The target is the YkgJ family cysteine cluster protein from Desulfatirhabdium butyrativorans.

Target sequence: MKDTQSIVSALAAYRQFIERIDTICGQIAARAAAAITCHEGCDACCEAIGVFPVEAVYIALHLCPDQPPDPDRIRSNSGLAARGPDTHCPFLENHRCRIYPVRPLICRTQGMAFLVEEAGERRLIHCPRNFQGMTRFPAEMLIDLDKMNASLIRINQAFLQEMGEAFHVPERVPLSALRFR

Starting antibody Fv, with heavy (HC) and light (LC) chains each numbered sequentially: VH: DVQLQESGPSLVKPSQTLSLTCSVTGDSRGIFIWSWIRKFPGNRLEYMGYVFSSGNTDYNPSLKSRISITRDTSKNQYYLDLNSVTTEDTATYYCANIFDGYWGQGTLVTVSA VL: DIVLTQSPATLSVTPGNSVSLSCRASQSVKRFLHWYQQKSHESPRLLIKYGDERVSGIPSRFRGRGRGTRFRLSINSVETEDFGMYFCQQIYKDPLTFGGGTKLEIK

Every structure and outcome here is a computed prediction, not a laboratory measurement.

## Trial 1

The mutations are HC S54D, LC F32S and LC D52S. Of the two, the starting design, our first incumbent, is predicted to bind far better. In it, LC Phe32 rests against target Asp146, Lys147 and Ala150, LC Asp52 forms a salt bridge with target Arg122, and HC Ser54 has no stable contact. The variant cannot be placed reliably. Losing the ring may matter, but simultaneous changes obscure the cause.

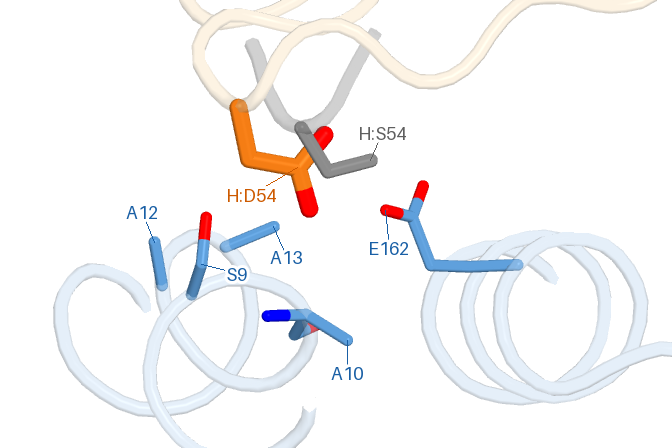
HC S54D near target Ala12 and Ala13, with the variant laid onto the incumbent's pose (old side chain gray, new orange, target residues blue). Dashes in these pictures mark polar contacts in a single prediction; the text counts only contacts that most of the models share.

## Trial 2

HC R29S, HC G30P and LC Y92H give a variant that, by the model's reckoning, binds about as well as the incumbent, which stays. HC position 29 makes no lasting contact either way, and HC Pro30 grazes target Arg20 as the glycine does. LC His92 loses only the tyrosine's faint contact with target Arg154.

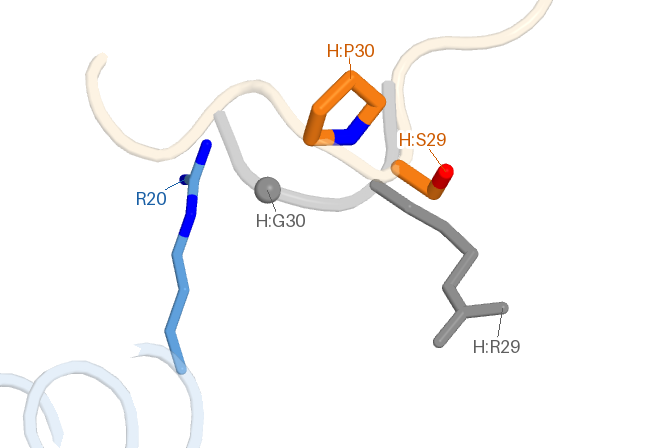
HC G30P and R29S near target Arg20, with the old binder laid onto the new pose.

## Trial 3

With HC Y50D, HC N56S and LC F32I, predicted binding strength is far lower than the incumbent's. The variant has no dependable pose. The original HC Tyr50 and Asn56 only brush target Arg154 and Glu162, respectively, whereas LC Phe32 is well engaged. Both large losses so far remove that ring, suggesting that its flat face is useful.

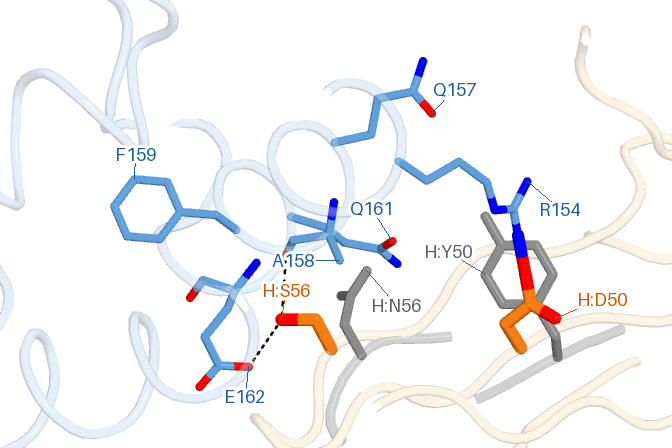
HC N56S and Y50D near target Arg154, Ala158 and Glu162.

## Trial 4

Between the incumbent and the LC R31K variant, the better predicted binder is the variant, which takes over. The arginine forms salt bridges with target Glu117, Asp144 and Asp146, but sits close to the target's positive Arg122. Lysine keeps the Asp144 bridge and lies against target Lys147.

Relief of repulsion may help, although LC Arg67 now approaches target Arg122 and leaves Gly120. Counting salt bridges would mislead here.

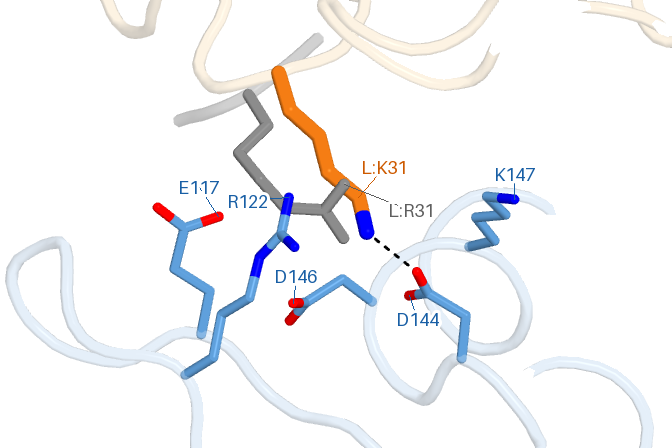
LC R31K among target Glu117, Arg122, Asp144, Asp146 and Lys147.

## Trial 5

Combining HC G30S, HC S53M and LC L96E yields a far weaker modelled binder than the incumbent. No reliable pose emerges. Methionine cannot supply a hydroxyl like that of HC Ser53, which hydrogen-bonds to target Gln16. HC Gly30 and LC Leu96 only skim target Arg20 and Arg154, respectively, though a charge replacing leucine could be costly if buried.

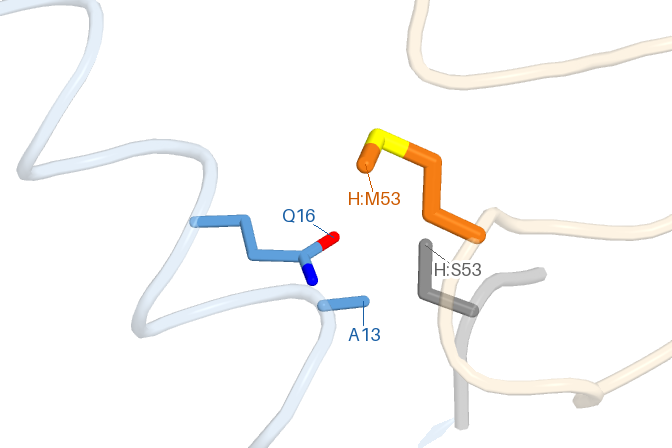
HC S53M beside target Ala13 and Gln16.

## Trial 6

For HC F32Y, HC F99Y and LC Y50L, computed binding falls far below the incumbent's. All replace contacting rings: HC Phe32 lies on target Gln16 and Phe17, HC Phe99 on target Arg154, and LC Tyr50 on target Lys147. Added hydroxyls might crowd the interface, but without a trustworthy pose this remains a guess.

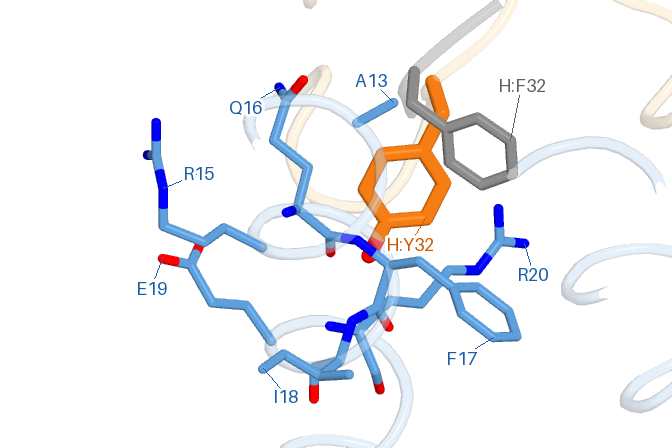
HC F32Y near target Gln16, Phe17 and Arg20, with the variant laid onto the incumbent's pose.

## Trial 7

Next come HC R29S, HC D58V and LC Y92L. Of the two designs, the variant is predicted to bind far better, and it becomes the incumbent. HC Val58 packs against target Ala158, where the aspartate has no steady partner. Neither HC Ser29 nor LC Leu92 holds a contact.

HC Ser54 gains a hydrogen bond to the target's Ala13 backbone, and the HC Tyr59 backbone gains one to target Gln161, while HC Phe32 leaves target Gln16. A nonpolar valine facing alanine plausibly helps this CDR-H2 loop settle, though it is not tested alone.

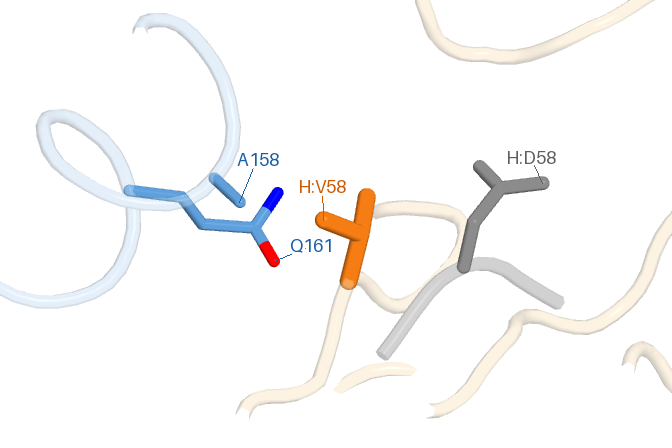
HC D58V beside target Ala158 and Gln161.

## Trial 8

HC F52Y, LC F32P and LC I91R produce, by the model's reckoning, a far weaker binder than the incumbent. Its position on the target is uncertain. HC Phe52 normally covers target Ala13, Ile155 and Ala158, a nonpolar patch that may resent a hydroxyl. LC position 32 again loses its aromatic ring. LC Ile91 hydrogen-bonds through its backbone to target Arg154, so arginine there could bring like charges together.

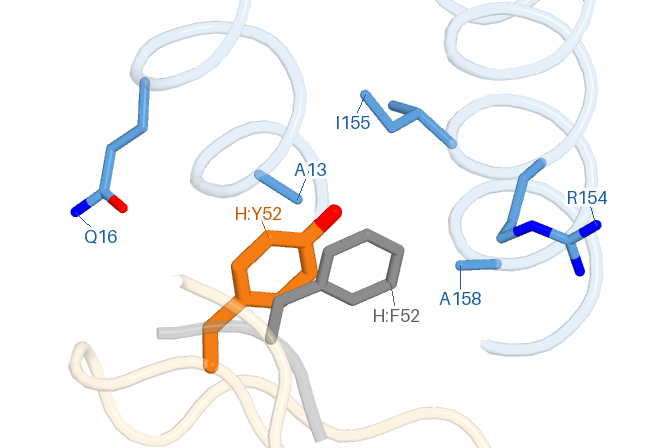
HC F52Y near target Ala13, Ile155 and Ala158, with the variant laid onto the incumbent's pose.

## Trial 9

Predicted binding strength for LC K93R is about level with the incumbent's, and the mutation is dropped. Lysine just reaches target Gln157, and arginine makes no persistent contact. Swapping like charges at the interface's edge apparently changes little.

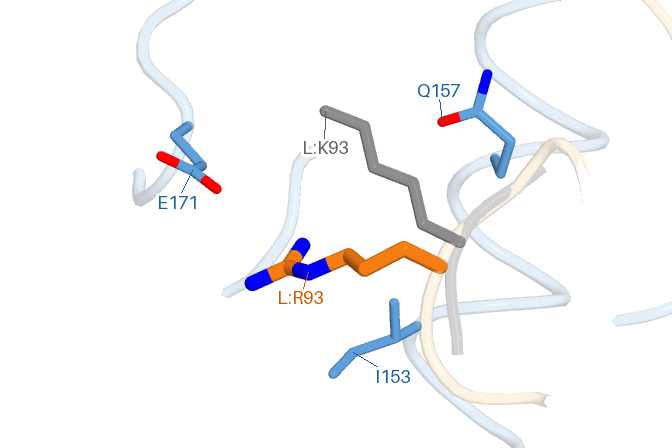
LC K93R near target Ile153, Gln157 and Glu171.

## Trial 10

Between HC F99Q and the incumbent, neither is the better predicted binder, so phenylalanine stays. Its ring leans on target Arg154, while glutamine finds no stable partner. That contact seems dispensable in this design.

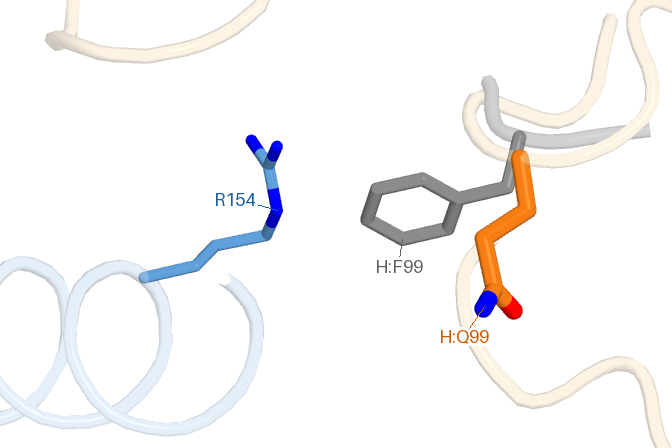
HC F99Q beside target Arg154.

## Trial 11

The HC Y50H, HC S54I and LC L96I variant is modelled as a far weaker binder than the incumbent. It has no convincing pose. HC Ser54 nestles against target Ala12 and Ala13, hydrogen-bonding to the Ala13 backbone and, through its own backbone, to target Gln16. Bulkier isoleucine lacks the hydroxyl and is a likely culprit. However, HC Tyr50, which packs against target Arg154, also changes, as does the noncontacting LC Leu96.

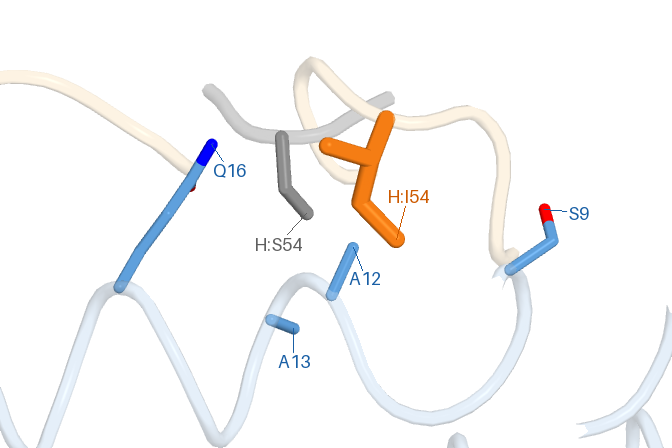
HC S54I near target Ser9, Ala12, Ala13 and Gln16.

## Trial 12

With HC Y50A, LC F32Y and LC D52S, expected binding strength is higher than the incumbent's, and all are carried forward. HC Ala50 gives up the contact with target Arg154. LC Tyr32 remains aromatic but shifts from target Asp146 and Lys147 toward Ile153, keeping Ala150. LC Ser52 trades the salt bridge with target Arg122 for a hydrogen bond to Glu117.

HC Phe32 gains target Ser151 and Ile155, and HC Phe99 gains target Lys147. Meanwhile, LC Lys31 and Glu53 lose their bridges to target Asp144 and Lys147, respectively, and LC Arg67 stops packing against target Glu117. Better packing may outweigh the lost charge pairs. D52S also appears in trial 1, a reminder not to judge a mutation by its group.

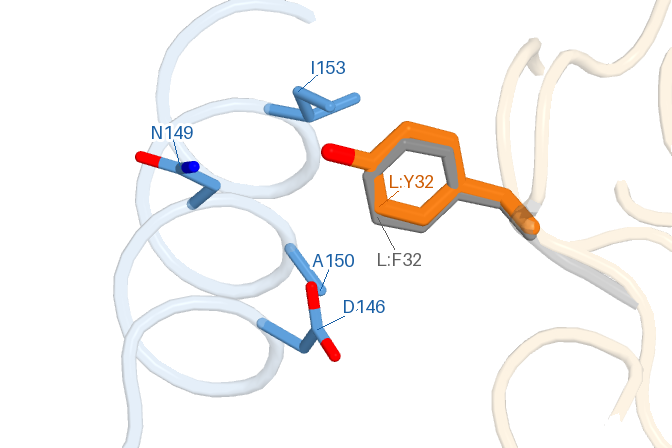
LC F32Y near target Asp146, Ala150 and Ile153, with the old binder laid onto the new pose.

## Trial 13

The mutations are HC S29I, HC N56Q and LC L92N. Of the two designs, the incumbent is by far the better predicted binder. HC Gln56 keeps the asparagine's hydrogen bonds to target Glu162 and the Ala13 backbone, exchanging the Ser9 backbone for those of Ala10 and Ala12. HC Ile29 grazes target Arg20.

LC Leu92, by now packed against target Ile153, becomes a polar residue that scarcely reaches it. That may hurt, but contacts are gained elsewhere, including HC Ser53 with target Arg20, and the size of the drop is unexplained.

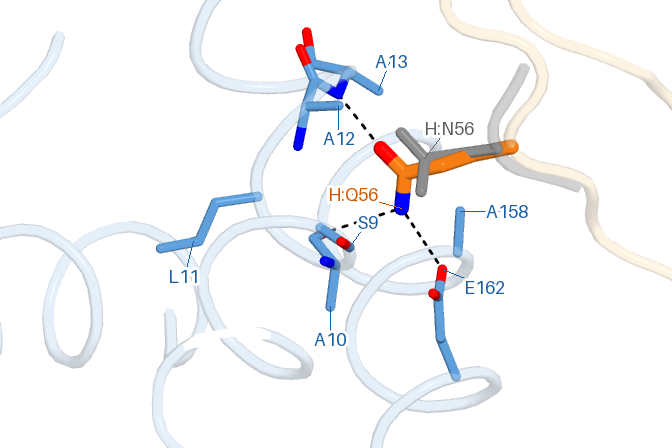
HC N56Q near target Ser9, Ala10, Ala12, Ala13 and Glu162.

## Trial 14

HC S54N, LC K31N and LC D94Q make a far weaker binder than the incumbent, by the model's reckoning. The pose becomes unreliable. Neutral amides cannot reproduce the salt bridges from LC Lys31 to target Asp146 or from LC Asp94 to target Arg154. HC Ser54 also grows larger beside the target's helix. Any of these could be responsible.

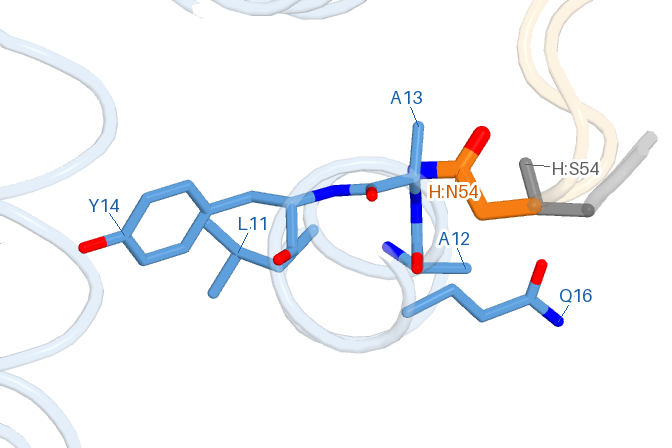
HC S54N near target Ala12, Ala13 and Gln16, with the variant laid onto the incumbent's pose.

## Trial 15

Computed binding strength for LC Y50L is roughly level with the incumbent's, which is retained. Leucine keeps the tyrosine's contact with target Asp146 but loses Ala150. HC Phe99 leaves target Ser151 and Arg154, while HC Phe32 gains target Phe17 and HC Phe52 gains target Arg154, perhaps compensating. This points toward the HC mutations in trial 6, although the background differs.

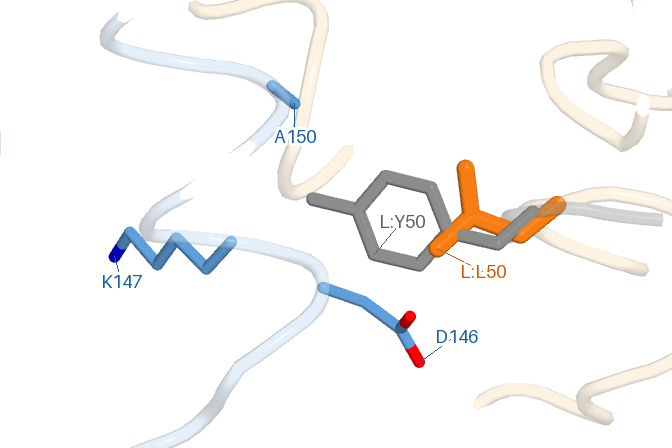
LC Y50L beside target Asp146, Lys147 and Ala150.

## What the predictions favor

The best design comes from trial 12 and carries HC R29S, Y50A and D58V with LC R31K, F32Y, D52S and Y92L. It is predicted to bind far better than the start, with a confidently modelled interface.

Final sequence: VH: DVQLQESGPSLVKPSQTLSLTCSVTGDSSGIFIWSWIRKFPGNRLEYMGAVFSSGNTVYNPSLKSRISITRDTSKNQYYLDLNSVTTEDTATYYCANIFDGYWGQGTLVTVSA VL: DIVLTQSPATLSVTPGNSVSLSCRASQSVKKYLHWYQQKSHESPRLLIKYGSERVSGIPSRFRGRGRGTRFRLSINSVETEDFGMYFCQQILKDPLTFGGGTKLEIK

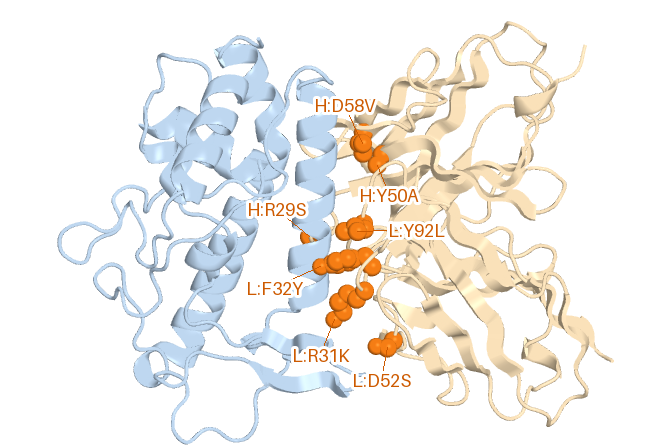
The final complex, with the target pale blue, the binder pale orange and side chains that differ from the start as orange spheres.

The predictions favor nonpolar and aromatic side chains against the target's helices. HC Phe52 covers target Ala13, Ile155 and Ala158, HC Val58 joins it at Ala158, and HC Phe32 meets target Arg20, Ser151 and Ile155. LC Tyr32 covers target Ala150 and Ile153, with LC Leu92 also against Ile153.

They also favor compact polar residues near target Ala13, where HC Ser54 and Asn56 hydrogen-bond to the backbone. Complementary charges complete the interface: LC Lys31 with target Asp146, LC Asp94 with target Arg154, HC Asp100 with target Lys147, and LC Glu53 with target Arg122. Lysine over arginine at LC position 31 is the only gain isolated to one mutation.

HC position 99 and LC positions 50 and 93 tolerate the single substitutions tried. The predictions argue against enlarging HC Ser54, removing the aromatic ring at LC position 32, or neutralizing LC Lys31 and Asp94, though each warning rests on mutations made in combination.